# Fitting a nanobody to ribonuclease P protein subunit p14

The nanobody studied here covers a largely helical, mostly nonpolar patch on ribonuclease P protein subunit p14 from Endopterygota. All structures and outcomes are computed rather than measured, with each effect judged from a modelled interface.

Target sequence, possibly one domain of the protein: MRYLDVSLELPNDSNREISAVFLKKHVMQAVKKLFGAVGAKSQVDILKYNVSDRRFVLRCQSDSYVRLRAALTLASDYEGEPCVYTVHKASANLLSLAADSRTFVH

Starting nanobody: EVQLVESGGGLVQPGRSLTLSCAASGFTLSFYIQGWYRQAPGKQRELVAAIIENVLFYADSVKGRFTISRDNAKNSIYLQMNSLRPEDTALYYCAAFIKKGGKVLDYWGQGTQVTVSS

In silico complex, binder last:
Amino acid sequence: MRYLDVSLELPNDSNREISAVFLKKHVMQAVKKLFGAVGAKSQVDILKYNVSDRRFVLRCQSDSYVRLRAALTLASDYEGEPCVYTVHKASANLLSLAADSRTFVH
Amino acid sequence: EVQLVESGGGLVQPGRSLTLSCAASGFTLSFYIQGWYRQAPGKQRELVAAIIENVLFYADSVKGRFTISRDNAKNSIYLQMNSLRPEDTALYYCAAFIKKGGKVLDYWGQGTQVTVSS
Repeated sequence: MRYLDVSLELPNDSNREISAVFLKKHVMQAVKKLFGAVGAKSQVDILKYNVSDRRFVLRCQSDSYVRLRAALTLASDYEGEPCVYTVHKASANLLSLAADSRTFVH
Repeated sequence: EVQLVESGGGLVQPGRSLTLSCAASGFTLSFYIQGWYRQAPGKQRELVAAIIENVLFYADSVKGRFTISRDNAKNSIYLQMNSLRPEDTALYYCAAFIKKGGKVLDYWGQGTQVTVSS
């Protein structure tokens, strides 16, 4: 398992609320856009989602990590608006990730 | 303005090797992803191999048989395909992705046909 500490910015709509369901949908669509349906078969879970900061933890299989990271880096559009994902840290261990995240607010 | 041109496809027998080449012109090779995709008749396009930043990725179906490499001096990437199988028959595309000014730009070649059959 790999765990990624991620934030999503919407420069033109900073007040937009995004549910965890739509966030996961967008992440999976970004993976599928780059790698097709076969490449998008990996399970991705959203953990510890702070809606006001749009900060969350993604969990994936280790063999999906590189594809997931590339999809987050190259994602540039959320429903017609500019977007930026930032991967702050990645770890094989959720506890190590949480201990190092000083900007992670409940 | 950016062009990707593939070469090296052809008809080969099973168990043989081919090297595909992809030359880029126009922009520098500072792409975030450079790679090879393929599409067989009646199937969706799939990623075969890629260079993602400094990390190499291979689809499970080609691991151990295919090797991707890059020559920055020639603005080129290559796909060495060994131990070719009939299921490797496809149109192979070179692709490159860059994020510039918050936008993703993707570039695709026209494709080179690889046919593996007796």

Numbering runs sequentially along each chain and follows no antibody scheme. The target's Leu74 meets the binder's Tyr32 and Ile33 from the CDR1 loop, and Phe97 and Val104 from CDR3. CDR2 covers target Val66, Arg67 and Ala70, while the framework meets target Leu34 and Phe35.

Each step makes one or more replacements in the parent, the best design so far, and is compared with it. Replacements are always in the binder.

## Step 1: Lys103Leu/Val104Ile

What happens when two neighbours in CDR3 become more hydrophobic?

Result: Lys103Leu/Val104Ile is predicted to bind more weakly, and the parent stays. In the parent, Lys103 has no steady target contact and Val104 rests against target Leu74. The variant cannot be placed reliably, so its contacts are uncertain, and neither replacement can be blamed alone.

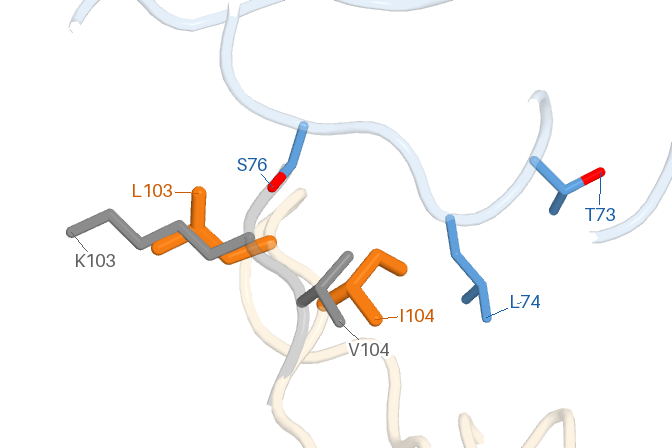
Lys103Leu/Val104Ile laid onto the parent's pose near target Thr73, Leu74 and Ser76, with old side chains gray, new ones orange and target residues blue. In every panel, a dashed line is a polar contact in that particular model; some don't hold up in repeat predictions, and the text doesn't count them.

## Step 2: Phe57Tyr

Does adding a hydroxyl to this CDR2 ring matter?

Result: Predicted binding is about the same with Phe57Tyr, which is not kept. Either ring lies against target Arg67, suggesting that the shared aromatic surface makes the contact.

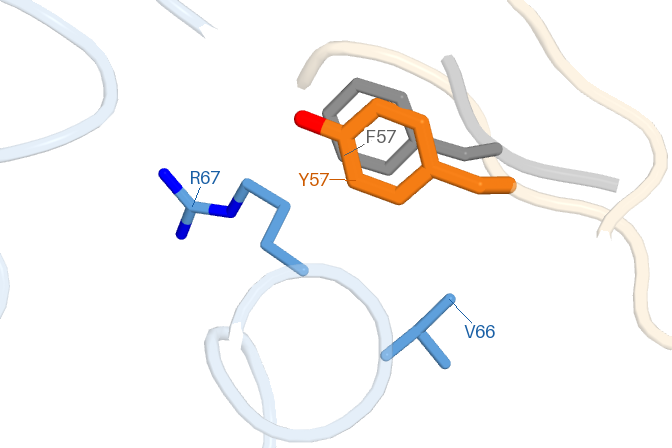
Phe57Tyr beside target Val66 and Arg67.

## Step 3: Lys103Gly

What follows from removing this CDR3 side chain?

Result: The Lys103Gly variant is predicted to bind more weakly and is dropped. The lysine has no lasting contact to lose, and the variant's pose is uncertain, so contacts give no explanation. Glycine may make the loop too flexible.

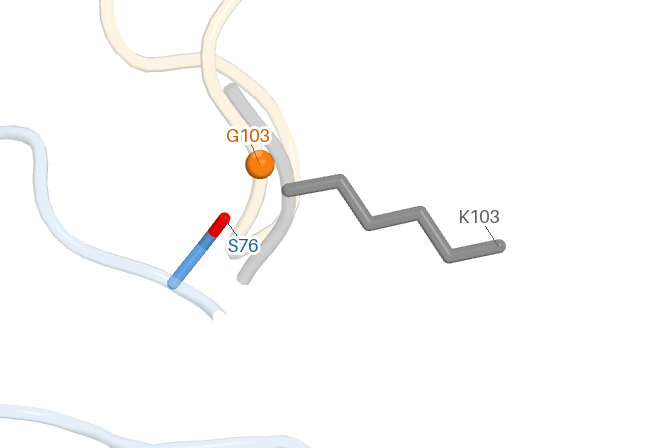
Lys103Gly near target Ser76.

## Step 4: Val55Phe

How does an aromatic ring fare in place of this CDR2 valine?

Result: Val55Phe leaves predicted binding essentially unchanged, so valine stays. Both side chains touch target Val66, and the larger one finds no additional partner.

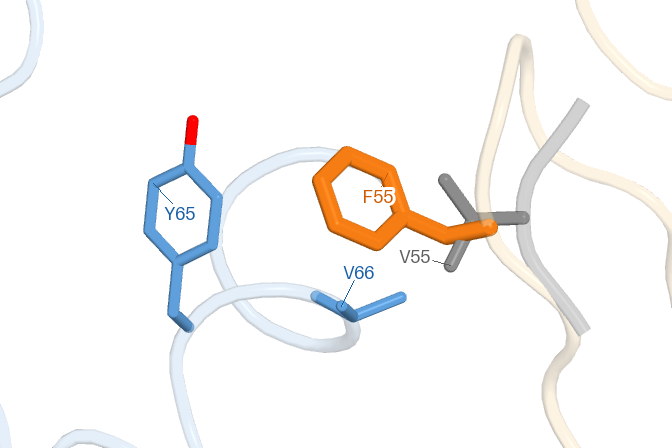
Val55Phe with target Tyr65 and Val66.

## Step 5: Phe97Leu

What does exchanging this CDR3 ring for a branched side chain do?

Result: With Phe97Leu, the nanobody is predicted to bind more weakly, and the parent is retained. Phenylalanine spans target Leu34 and Leu74. Leucine might fill that space less well, but there is no dependable pose to show it.

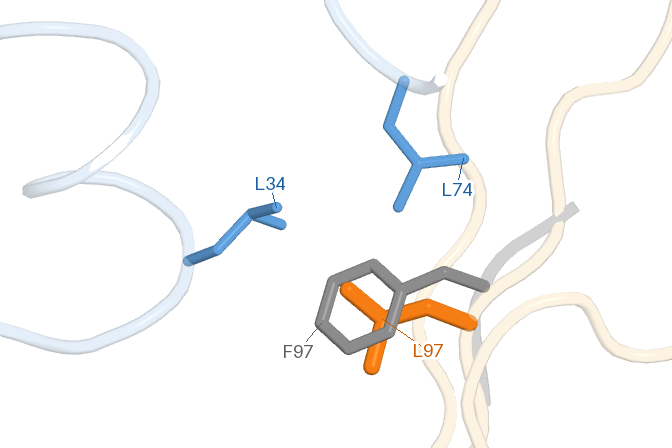
Phe97Leu with target Leu34 and Leu74.

## Step 6: Ile52Trp

How does CDR2 respond to tryptophan here?

Result: Ile52Trp is predicted to bind more weakly and is set aside. Isoleucine sits against target Val66 and Ala70. The bulky indole may crowd this helix surface, although the variant's placement is too uncertain to tell.

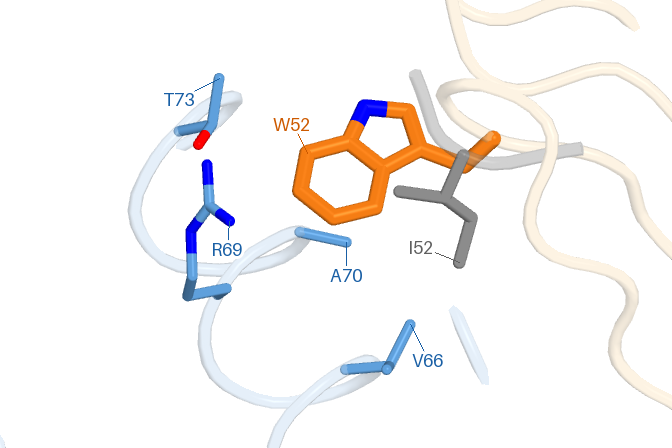
Ile52Trp near target Val66, Arg69, Ala70 and Thr73.

## Step 7: Lys103Arg

Does the kind of positive side chain matter at this CDR3 position?

Result: Lys103Arg is predicted to bind about as tightly as the parent, which stays. Neither residue holds a steady target contact, though binder Phe97 loses touch with target Leu34. Since the leucine and glycine variants fare worse, a long, charged side chain may suit this position indirectly.

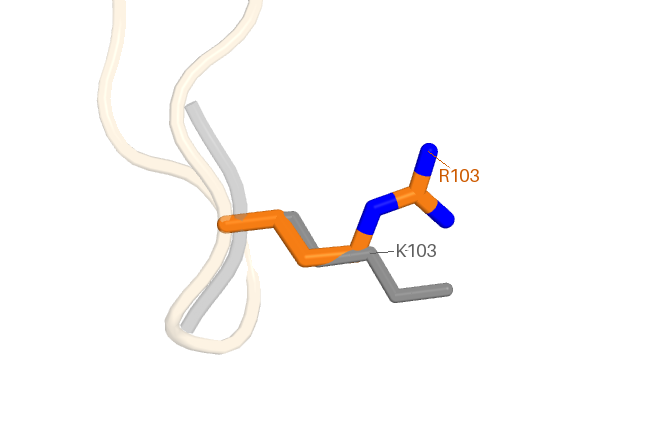
Lys103Arg with the parent laid onto the new pose and no target residue close enough to draw.

## Step 8: Ile33Leu

What comes of moving a side-chain branch in CDR1?

Result: Ile33Leu is predicted to bind more tightly and becomes the parent. Both isomers contact target Leu74, but elsewhere binder Phe57 now reaches target Phe35, and binder Val104 reaches target Ser76. Leucine's shape may let the whole nanobody settle more snugly while keeping this contact nonpolar.

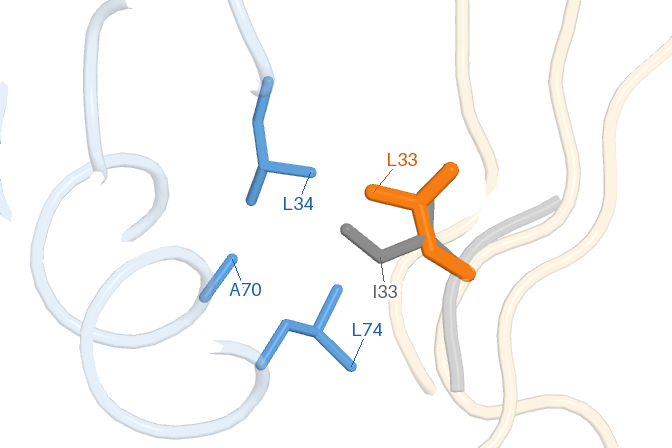
Ile33Leu among target Leu34, Ala70 and Leu74.

## Step 9: Phe97Lys

What if a charged side chain takes the place of this CDR3 ring?

Result: Weaker binding is predicted for Phe97Lys, so phenylalanine remains. Lysine still touches target Leu34 and Leu74, but holding a charge between nonpolar residues probably costs it favorable interactions with water.

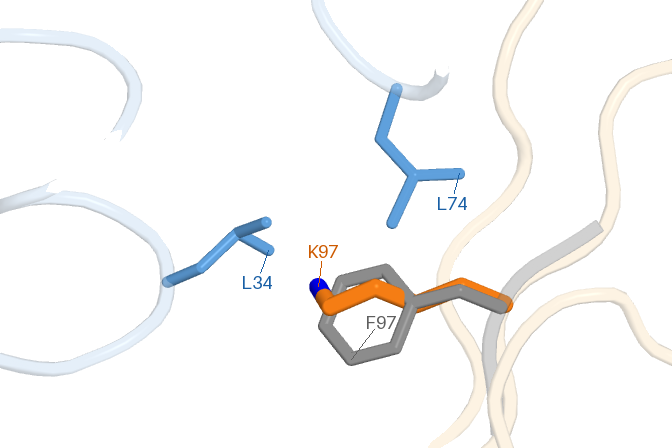
Phe97Lys with target Leu34 and Leu74.

## Step 10: Leu29Ser

Does a small polar residue at this CDR1 position make a difference?

Result: Predicted binding barely moves with Leu29Ser, and it is not carried forward. Neither side chain engages the target consistently, which fits the lack of effect.

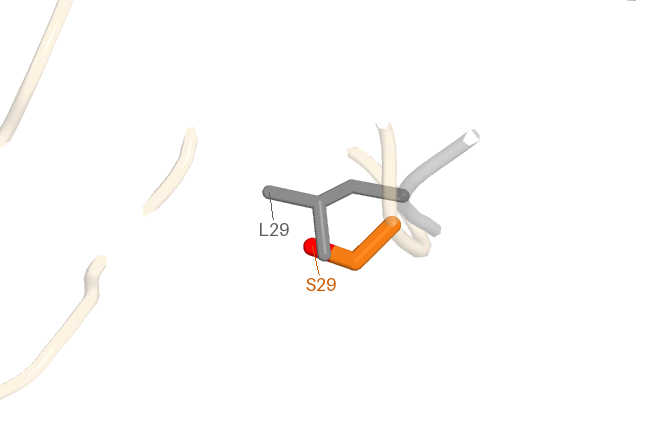
Leu29Ser, with no target residue near enough to draw.

## Step 11: Phe57Tyr/Lys99Arg

How do conservative replacements in CDR2 and CDR3 act together?

Result: The Phe57Tyr/Lys99Arg pair is predicted to bind more tightly, and both enter the parent. Tyr57 keeps the ring's contacts with target Phe35 and Arg67. Arg99, like the lysine, hydrogen-bonds to the backbone of target Thr73 and Ala75.

Arginine's broad guanidinium group may offer those backbone oxygens better geometry. The neutral outcome of Phe57Tyr in step 2 points toward arginine, but that parent was different, so the credit stays with the pair.

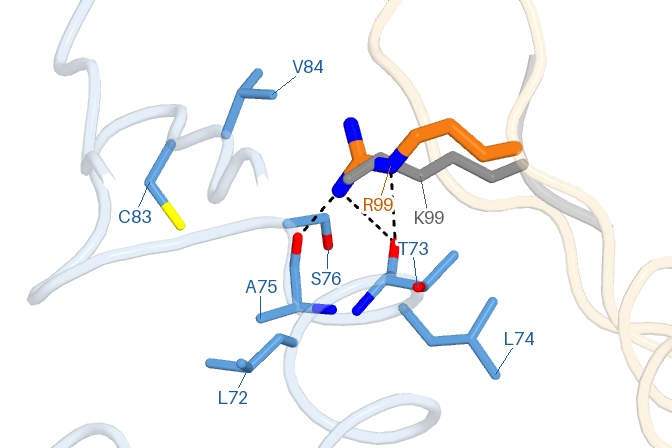
Lys99Arg with target Leu72, Thr73, Leu74, Ala75, Ser76, Cys83 and Val84.

## Step 12: Leu33Ile/Val104Thr

What happens when CDR1 regains isoleucine and CDR3 takes a threonine?

Result: Leu33Ile/Val104Thr is predicted to bind more weakly and is discarded. Both positions still touch target Leu74. Thr104 adds a hydrogen bond to that residue's backbone and trades valine's packing against target Ser76 for hydrogen bonds.

New hydrogen bonds need not help, since they replace bonds to water. Reversing step 8 could also account for the loss, and the two effects are not separated.

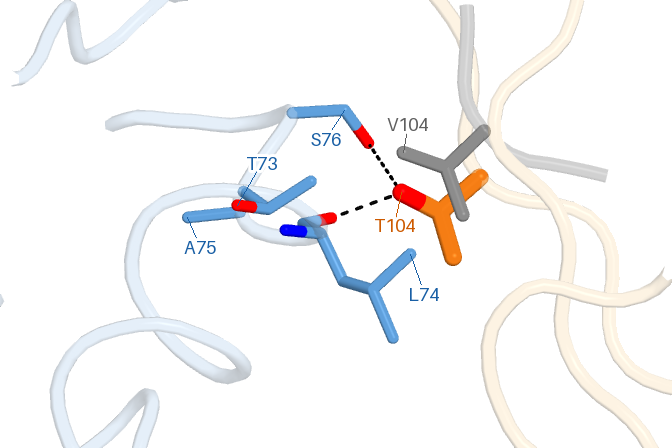
Val104Thr beside target Thr73, Leu74, Ala75 and Ser76.

## Step 13: Ile52Leu

What does moving the branch do at this CDR2 position?

Result: Ile52Leu is predicted to bind far more weakly, and isoleucine stays. In the current parent it contacts target Phe35 and Ala70, whereas leucine contacts Val66 and Ala70. The isomers are equal in size, so shape, perhaps the fit against target Phe35, appears to matter.

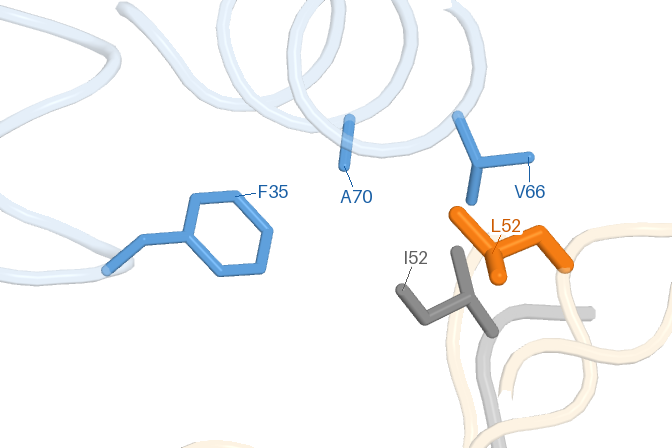
Ile52Leu with target Phe35, Val66 and Ala70.

## Step 14: Ile52Met

How does a flexible, unbranched side chain fare at the same place?

Result: Much weaker binding is predicted for Ile52Met, which is also dropped. Methionine keeps target Ala70 but exchanges Phe35 for Val66, as leucine does. An added hydrogen bond from binder Arg99 to the backbone of target Cys83 does not make up the difference.

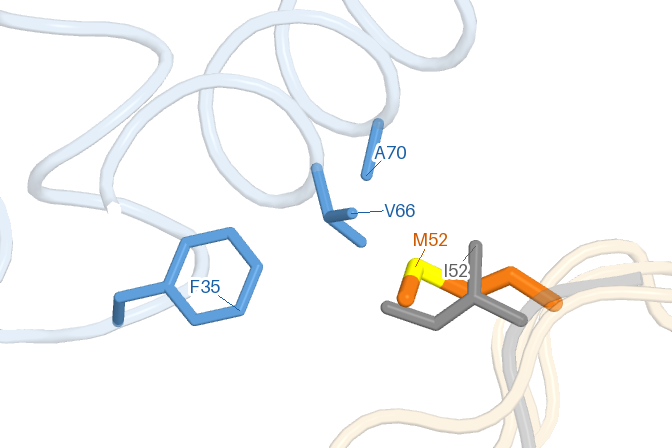
Ile52Met with target Phe35, Val66 and Ala70.

## Step 15: Ile52Val/Val55Ile

What if these two CDR2 residues trade places?

Result: The parent stays, as Ile52Val/Val55Ile is predicted to bind more weakly. Val52 loses target Phe35 and Ala70 and touches only Val66, which also remains the partner of binder position 55. Valine may be too short at 52, though this step does not isolate it.

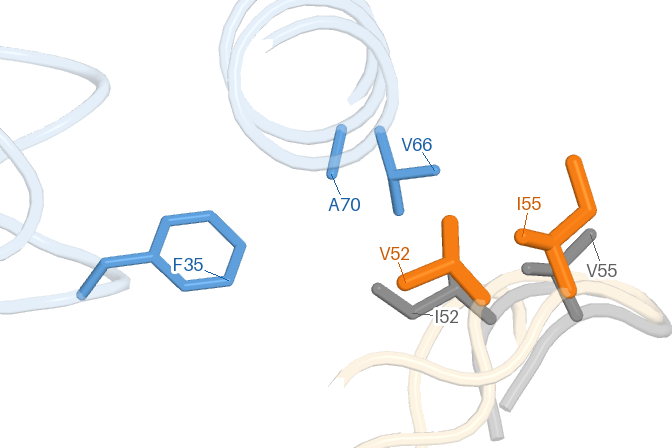
Ile52Val/Val55Ile near target Phe35, Val66 and Ala70.

## Step 16: Gly102Tyr

What follows from giving this CDR3 glycine a large side chain?

Result: Gly102Tyr is predicted to bind more tightly and is carried forward. Glycine has no steady contact, while tyrosine lies against target Glu9, Pro11 and Val84 and hydrogen-bonds to Glu9. Binder Arg99 also gains contact with target Val84.

The interface now extends onto neighbouring strands and a loop. Tyrosine plausibly suits this mixed surface because it combines a ring for nonpolar packing with a hydroxyl for a polar partner.

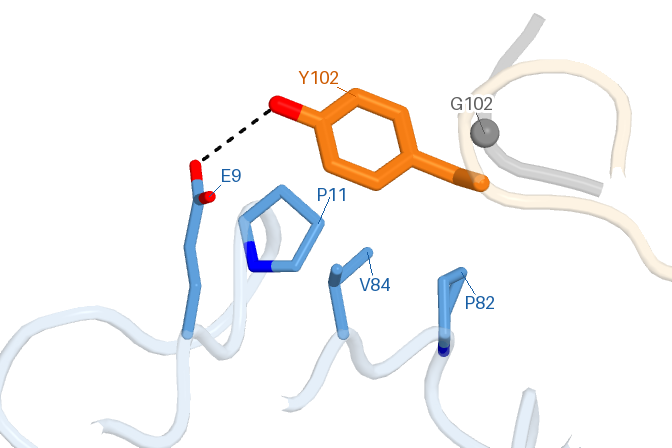
Gly102Tyr with target Glu9, Pro11, Pro82 and Val84.

## Step 17: Phe97Ile

How does isoleucine compare with phenylalanine at this CDR3 position?

Result: Phe97Ile is predicted to bind about as well as the parent and is not adopted. It keeps target Leu74 but loses Leu34, so that contact seems dispensable in this background.

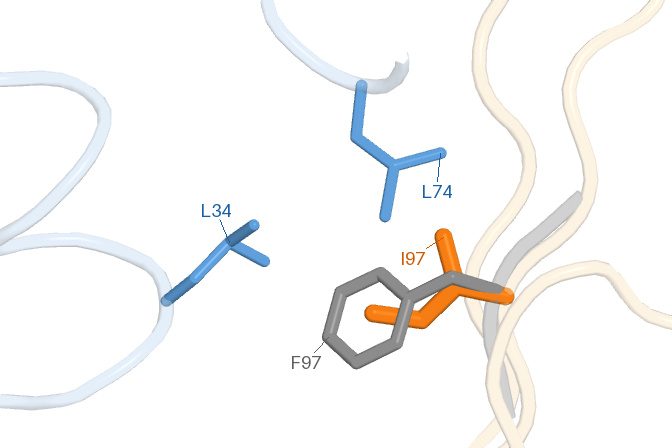
Phe97Ile with target Leu34 and Leu74.

## Step 18: Phe97Met

What does methionine do at the same position?

Result: Little changes in predicted binding with Phe97Met, and the parent stays. Methionine reaches both target Leu34 and Leu74, as the ring does. Aromaticity therefore seems unnecessary here. Leucine's loss in step 5 may reflect its shape or the earlier parent.

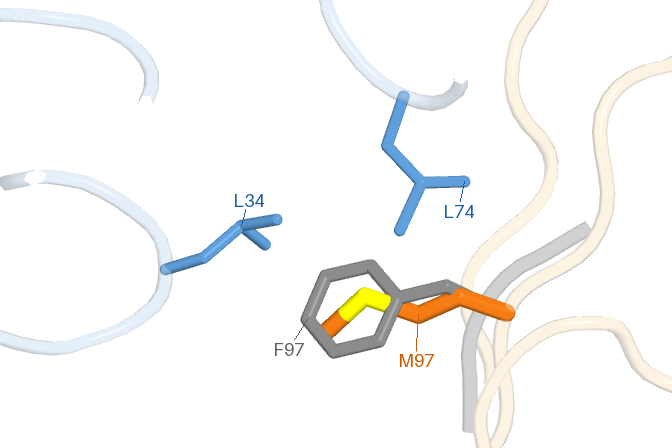
Phe97Met with target Leu34 and Leu74.

## The resulting design: Ile33Leu/Phe57Tyr/Lys99Arg/Gly102Tyr

The best design is the parent made in step 16. It is predicted to bind far more tightly than the starting nanobody, with moderate confidence in the modelled interface.

Final sequence: EVQLVESGGGLVQPGRSLTLSCAASGFTLSFYLQGWYRQAPGKQRELVAAIIENVLYYADSVKGRFTISRDNAKNSIYLQMNSLRPEDTALYYCAAFIRKGYKVLDYWGQGTQVTVSS

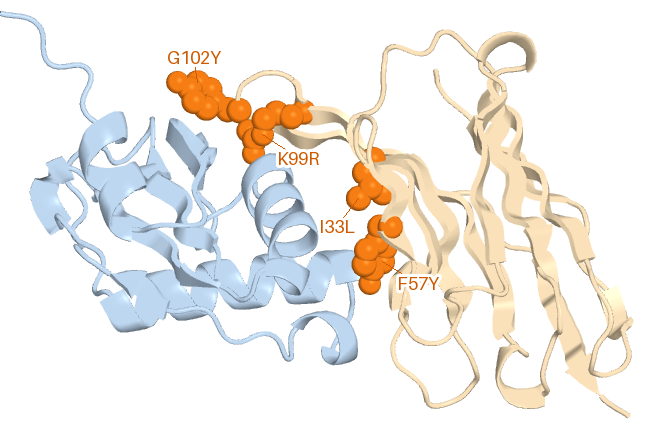
The final complex, with the target pale blue, the binder pale orange and side chains that differ from the start as orange spheres.

## What this target wants from a binder

The predictions favor nonpolar packing around target Leu74, supplied by binder Tyr32, Leu33, Phe97 and Val104. Leucine is preferred to isoleucine at 33. At 97, isoleucine and methionine are tolerated in the final background, while lysine and leucine are disfavored in earlier ones.

In CDR2, they favor isoleucine at 52, against target Phe35 and Ala70, with an aromatic residue retained at 57 and some freedom of size at 55. In the framework, binder Tyr37 hydrogen-bonds to the backbone of target Leu34 and binder Leu47 touches target Phe35, but these positions, like binder Tyr32, are untested.

In CDR3, the favored design has Arg99, gained together with Tyr57, bonding to the target backbone, and Tyr102 reaching target Glu9, Pro11 and Val84. The predictions argue against glycine at binder position 103, a positive charge at 97 and, most strongly, replacing Ile52, even with a side chain of similar size.